The starting design is a 124-residue nanobody (VHH) directed at the addiction module toxin RelE from Fusobacterium. All structures and outcomes here come from a structural model, so they are plausible predictions that no experiment has checked.

Target sequence: MEIRYKNKRIRDICENEKKAIKKYNKIIAEKLIFSIEFLKNSKSLKDVADYNNFRLHELKYERKGQFAIDLGKTTGYRLIIEPVTVNKENEIISYESINIVEIMEVSNHYE

Starting nanobody: EVQLVESGGGLVQPGGSLRLSCAASGFTDDDDYYIGWVRRAPGKGEELVARLYIDDGETSYADSVKGRFTISADISKNTAYLQMNSLRVEDTAVYYCAKLMFLPGSNKYLVEYWGQGTLVTVSS

Predicted structure:
């Protein structure tokens, strides 16, 4: 699926393992790079939702409409993404129809 | 984990009434979500006929069913309902209970979880 980035800083971290290691650590960086490659190779958000290790779940309040992906079960780090929808015909959409996401941030806040 | 199980579908004559139930399980104490009823008729796309915001009880209906259908929930029983009155042949469809997430950026509802569906046939 197509990947967009909120800003250059997050793109640099997600696209460069050395920068990710410097920002976080080797474990988080490996999980992050894996997650980005998984997203790139997915047909839609359905593939992400079906991958149990990610524990894809919606966020609330100021992040309503965004989702979190676990970057390892025990790390406390999450990749925050937002679906981008281009079709405005139907009032409802499915995970299968979401083929563009924006990477918002990497967060260690589980609230 | 989240499961939605519909019941109450069947055969009914035009002008009749039917009540669909949706038993929900695996929900948390979070009430910031929608429950909706989506129908799929032969040769037609999916139509969101009714939705209910669990937090404040706000409802919305498709124009095709306004005044005839009523969505409700009994939170203590984790069950949502669709009361269908003055049924028409055009209401014939498979009806799905759905857990919905509102996406503010697109002003659309993502179907997070689908029920299995229950068939409603309106025929003489």
């Amino acid at each position: 699926m197509e990947i967009r980035y909120k800003n250059k800083r997050i793109r640099d971290i997600c696209e460069n393992e050395k920068k990710a290691i410097k920002k976080y650590n080797k474990i988080i960086a490996e999980k992050l790079i894996f997650s980005i490659e998984f997203l790139k190779n997915s047909k839609s958000l359905k593939d992400v939702a079906d991958y149990n290790n990610f524990r894809l779940h919606e966020l609330k309040y100021e992040r309503k409409g965004q989702f979190a992906i676990d970057l390892g079960k025990t790390t406390g780090y999450r990749l925050i993404i937002e679906p981008v929808t281009v079709n405005k015909e139907n009032e409802i959409i499915s995970y299968e129809s979401i083929n563009i996401v924006e990477i918002m941030e990497v967060s260690n806040h589980y609230e | 984990e989240v499961q939605l199980v519909e019941s109450g579908g069947g055969l009914v004559q035009p002008g009749g009434s039917l009540r669909l139930s949706c038993a929900a399980s695996g929900f948390t104490d979070d009430d910031d979500y929608y429950i909706g009823w989506v129908r799929r008729a032969p040769g037609k796309g999916e139509e969101l006929v009714a939705r209910l915001y669990i937090d404040d009880g706000e409802t919305s209906y498709a124009d095709s069913v306004k005044g005839r259908f009523t969505i409700s929930a009994d939170i203590s029983k984790n069950t949502a309902y669709l009361q269908m009155n003055s049924l028409r042949v055009e209401d014939t469809a498979v009806y799905y209970c759905a857990k919905l997430m509102f996406l503010p950026g697109s002003n659309k509802y993502l179907v997070e979880y689908w029920g299995q569906g229950t068939l409603v046939t309106v025929s003489s």

Residues are numbered sequentially along each chain, not by an antibody scheme. In CDR3, Y109 and V111 pair backbone to backbone with a target loop at E91 and I93. Beside them, binder K108 hydrogen-bonds to that loop, and binder L110 rests against target F67, I93, S94 and Y95. Binder M101 and E112 lie near target E58.

In CDR1, D30 and D32 form salt bridges with target K60 and K64 respectively, while R51 in CDR2 pairs with target E91. Framework residues V38 and L48 cover target I92. Each variant is built on the best design so far, called the parent, and compared with it.

## Variant 1: S106→T

S106→T ranks about level with the parent. This CDR3 serine touches target T85 and hydrogen-bonds to it. Threonine keeps the contact without the bond, while binder E46 and L103 pick up target I92 and F67. The bond appears dispensable, but the parent stays.

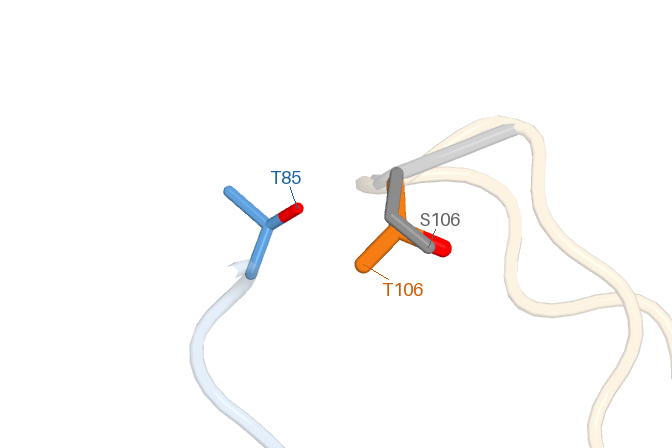
S106→T beside target T85, with the old side chain gray, the new one orange and target residues blue. The close-ups each come from a single predicted structure, whose polar contacts are dashed; the text follows the consensus of the predictions, so the two can differ.

## Variant 2: D30→E

D30→E leaves the ranking essentially unchanged. The longer CDR1 side chain loses the salt bridge to target K60 and finds no lasting replacement, which suggests that the bridge contributes little. Aspartate stays.

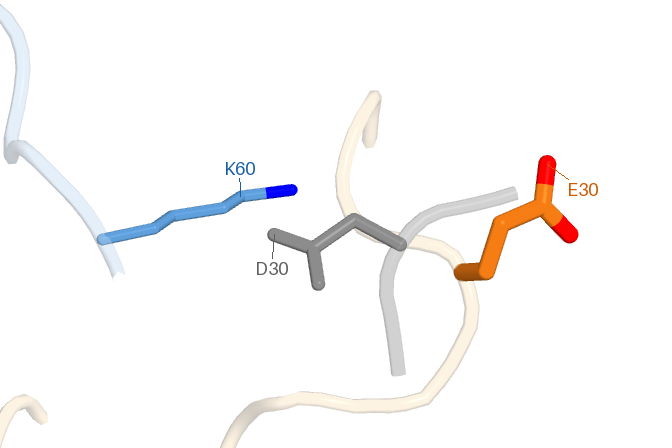
D30→E with target K60.

## Variant 3: V111→S

With V111→S, the design ranks lower. In CDR3, valine lies against target I92 while its backbone bonds to target I93. The variant cannot be placed reliably on the target. Serine could make the same backbone bond, so the likely loss is valine's nonpolar surface or its preference for an extended chain.

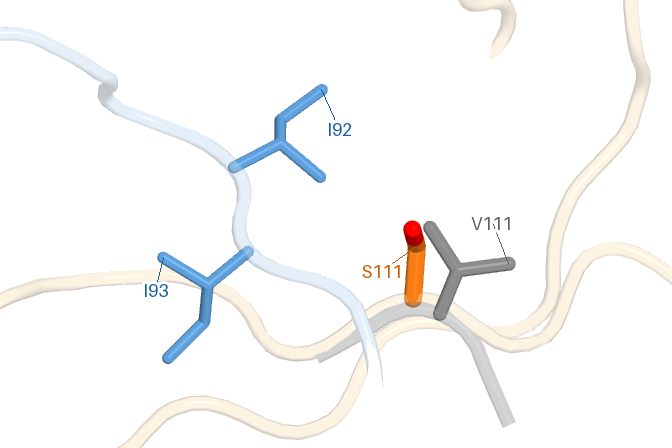
V111→S with target I92 and I93.

## Variant 4: D30→Q

D30→Q ranks alongside the parent and is not kept. Neutral glutamine still touches target K60, without the salt bridge, and binder K108 shifts one backbone partner from target K88 to N87. Again, the charge at position 30 seems optional.

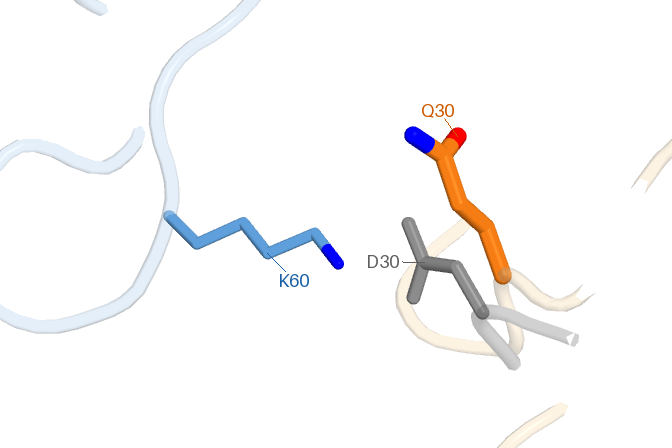
D30→Q with target K60.

## Variant 5: L110→Y

L110→Y ranks lower. Leucine nestles among target F67, I93, S94 and Y95, at the center of the CDR3 contact, whereas the tyrosine variant has no dependable docked structure. The rigid ring and its hydroxyl may fit poorly in this largely hydrophobic patch.

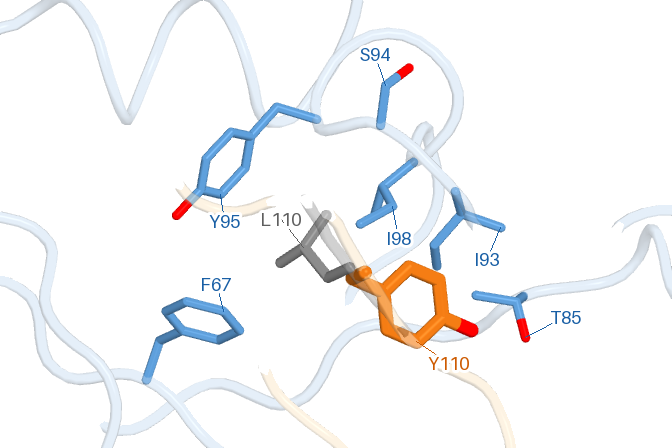
L110→Y, laid onto the parent's pose, with target F67, T85, I93, S94, Y95 and I98.

## Variant 6: L110→Q

L110→Q also ranks below the parent, and its placement is uncertain. Glutamine is nearer leucine's size but brings a polar amide to the same patch. Together, the two swaps suggest that both shape and nonpolar character matter here.

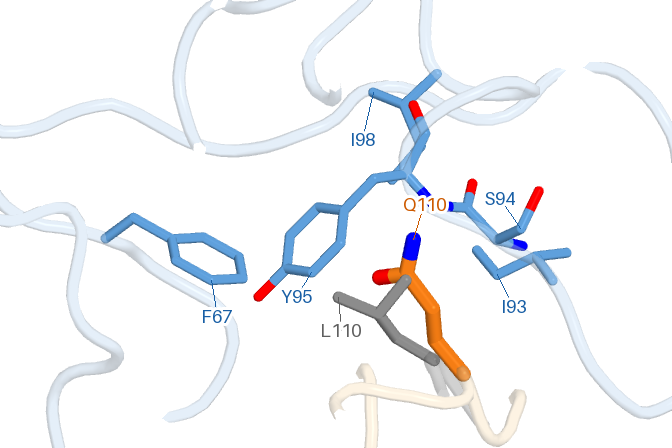
L110→Q, laid onto the parent's pose, with target F67, I93, S94, Y95 and I98.

## Variant 7: Y109→V

The swap Y109→V ranks lower. This CDR3 tyrosine bonds through its backbone to target E91 and I93, and with valine the model settles on no clear complex. Those contacts do not explain the result, though the ring may help support the shape of CDR3.

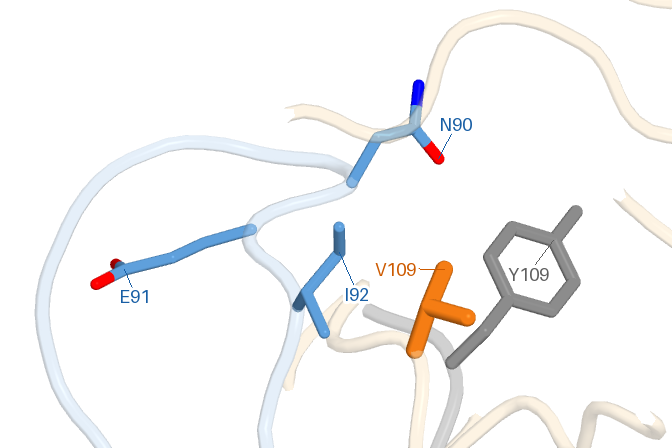
Y109→V with target N90, E91 and I92.

## Variant 8: P104→D

P104→D ranks lower than the parent. Proline sits against target K64, where an acid might seem a natural partner, yet the variant has no convincing placement. Proline's restraint on the CDR3 backbone may be worth more than a possible charge pair.

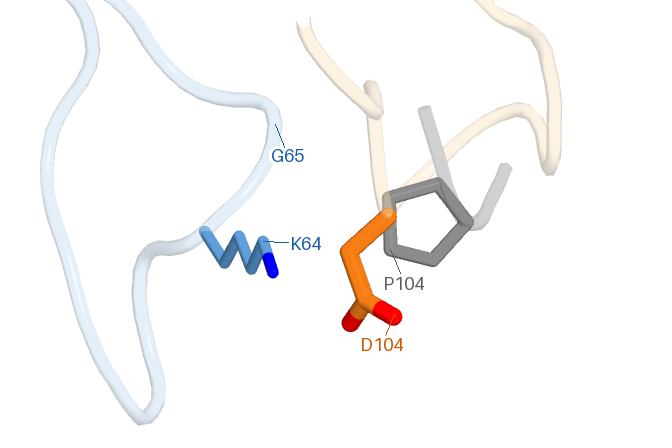
P104→D with target K64 and G65.

## Variant 9: D32→Y

D32→Y lowers the rank. It removes the CDR1 carboxylate that pairs with target K64, and the binder's position becomes uncertain. That salt bridge may matter more than the one from binder D30, although tyrosine's bulk could also be responsible.

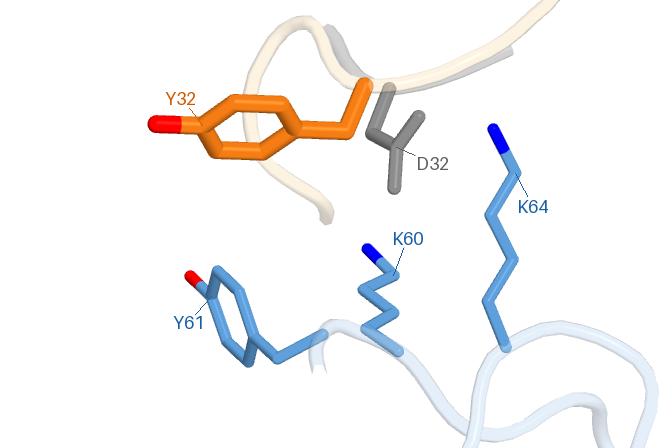
D32→Y with target K60, Y61 and K64.

## Variant 10: M101→R

M101→R makes no real difference to the rank. This CDR3 position trades packing against target E58 and F67 for a salt bridge with E58. Binder E46, L103 and K108 gain contacts with target I92, F67 and E91 respectively. Gains and losses may cancel, and the swap is not kept.

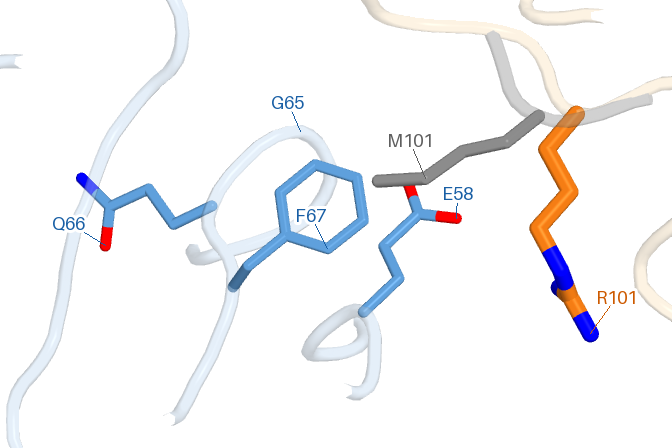
M101→R with target E58, G65, Q66 and F67.

## Variant 11: K108→Y

K108→Y ranks lower. The CDR3 lysine lies along target K88 and bonds to the backbone of target K88 and N90, while tyrosine yields no trustworthy arrangement. A stiff ring probably cannot fit this loop as a slender, flexible chain does.

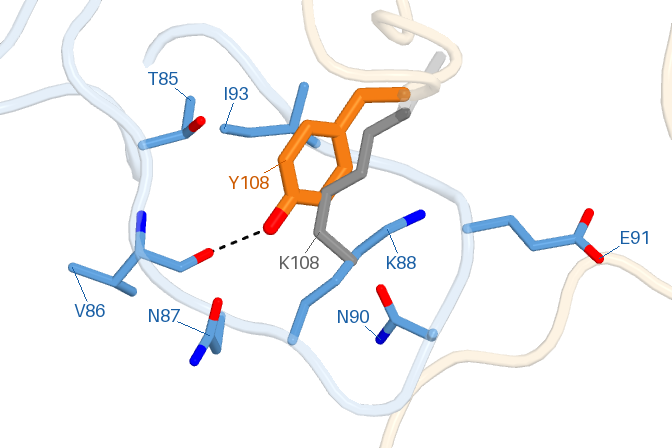
K108→Y with target T85, N87, K88, N90 and neighbors.

## Variant 12: E112→L

E112→L ranks higher and becomes the parent. Glutamate at this CDR3 position puts a negative charge close to target E58. Leucine removes that charge and meets the ring of target F67, while binder L103 gains contact with target G65. Both relief of repulsion and new hydrophobic packing plausibly help.

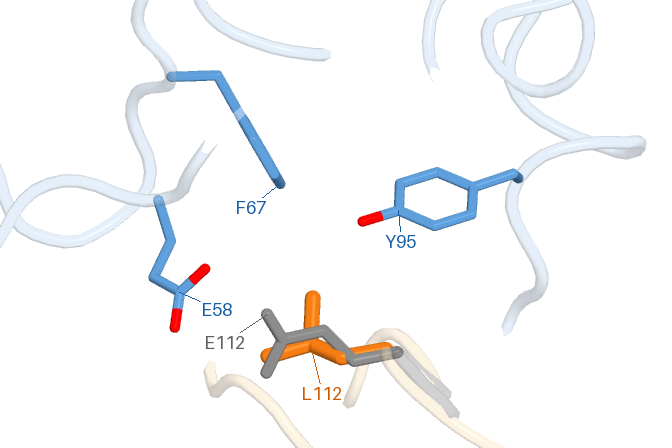
E112→L with target E58, F67 and Y95.

## Variant 13: K108→W

K108→W ranks far lower than the new parent. Lysine here bonds to the backbone of target N87 and N90, whereas the tryptophan variant cannot be docked with confidence. As with tyrosine, a bulky aromatic seems ill suited to this loop.

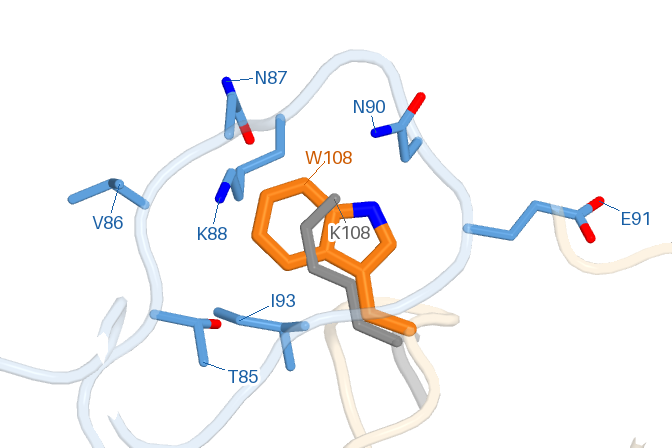
K108→W with target T85, N87, K88, N90 and neighbors.

## Variant 14: M101→A

With M101→A, the design ranks higher, and the swap is carried forward. Methionine touches target E58, G65 and F67, while alanine makes no persistent contact. Elsewhere, binder D32 gains packing and a backbone hydrogen bond with target K60, plus a bond to the backbone of target Y61. A small residue may let CDR1 settle closer than either methionine or arginine allows.

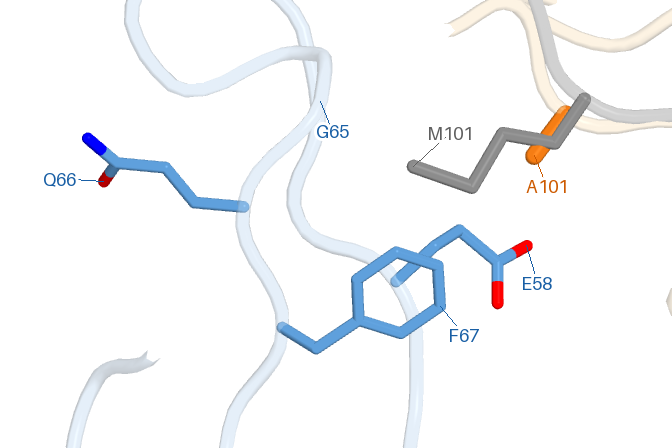
M101→A with target E58, G65, Q66 and F67.

## Variant 15: L112→Q

L112→Q ranks lower. Leucine presses against target E58 and F67, but glutamine only grazes them and target Y95. Binder D32 loses its packing and hydrogen bond with target K60, as binder D30 gains packing there. Since glutamine is also uncharged, leucine's advantage probably goes beyond removing the original acid.

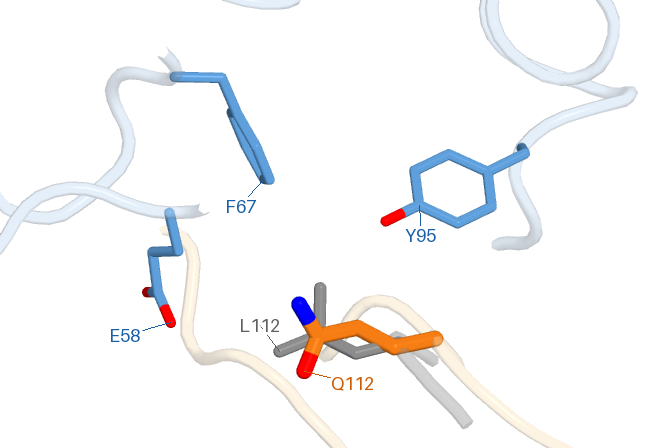
L112→Q with target E58, F67 and Y95.

## Variant 16: K108→Q

K108→Q ranks higher and joins the swaps carried forward. In the parent, lysine bonds only to the backbone of target N90. Glutamine keeps that bond, adds others to target T85 and the N87 backbone, and lies against target K88 and I93. Binder D30 and S106 also gain packing with target K60 and K88. A slim amide that both donates and accepts hydrogen bonds seems well matched to this loop.

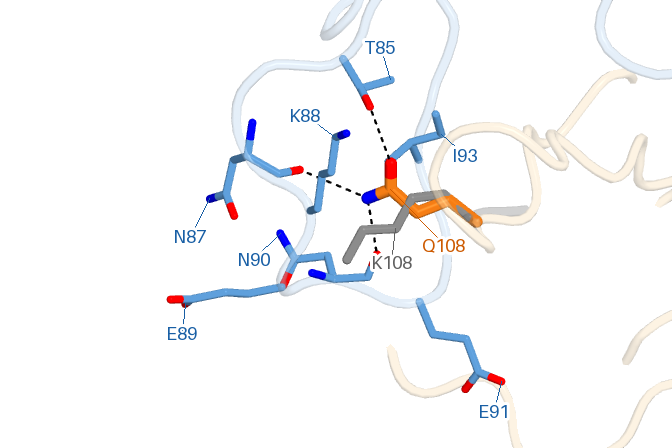
K108→Q with target T85, N87, K88, N90, I93 and neighbors.

## Variant 17: Q108→W

Q108→W ranks far lower. Tryptophan touches every target residue from N87 to I93, but of glutamine's hydrogen bonds it keeps only the one to target N87. Binder D32 also loses hold of target Y61, and binder F102 of target K64. Broad contact apparently cannot make up for the lost bonds and the disturbance elsewhere.

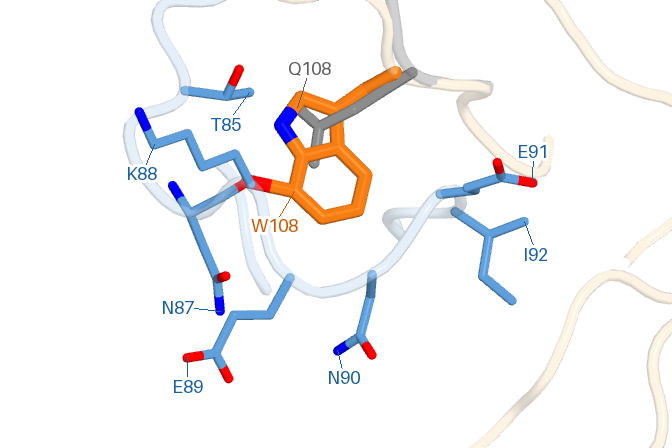
Q108→W with target T85 and N87 through I92.

## Variant 18: D30→E

On the current parent, D30→E again ranks about the same and is not kept. Aspartate's packing and salt bridge with target K60 disappear, and glutamate finds no stable partner. This contact still appears to carry little weight.

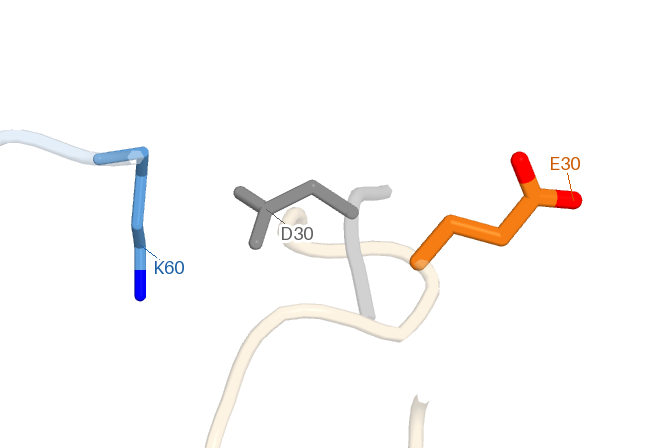
D30→E with target K60.

## The final design

The best design is variant 16, M101→A + K108→Q + E112→L, which ranks far higher than the start and has a confidently predicted interface.

Final sequence: EVQLVESGGGLVQPGGSLRLSCAASGFTDDDDYYIGWVRRAPGKGEELVARLYIDDGETSYADSVKGRFTISADISKNTAYLQMNSLRVEDTAVYYCAKLAFLPGSNQYLVLYWGQGTLVTVSS

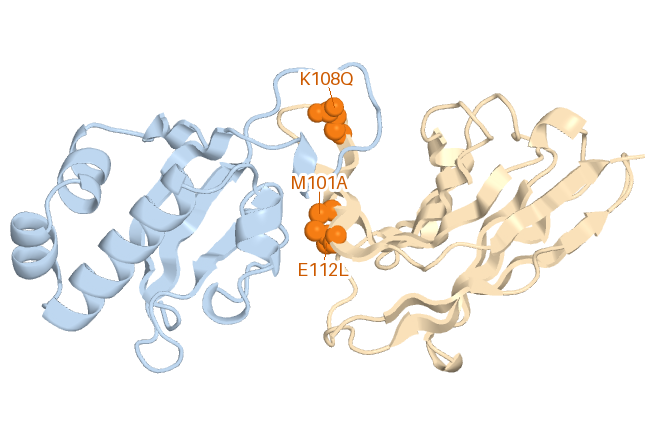
The final complex, with the target pale blue, the binder pale orange and the side chains that differ from the start as orange spheres.

## What this target wants

The predictions favor a CDR3 that pairs its backbone with target E91 and I93 and lays nonpolar side chains around target F67. On the binder, that means tyrosine at 109, valine at 111, and leucines at 110 and 112. Position 108 does best with a slender hydrogen-bonding residue, glutamine above lysine, and position 101 with a small one. They also favor keeping binder P104 and D32 beside target K64, while binder positions 30 and 106 tolerate the modest swaps tried.

On the binder, the predictions argue against aromatics at 108, tyrosine or glutamine at 110, serine at 111, and an acid or amide at 112. They likewise disfavor valine at 109, aspartate at 104 and tyrosine at 32. Well-placed hydrogen bonds and side chains of fitting size appear to count for more here than breadth of contact.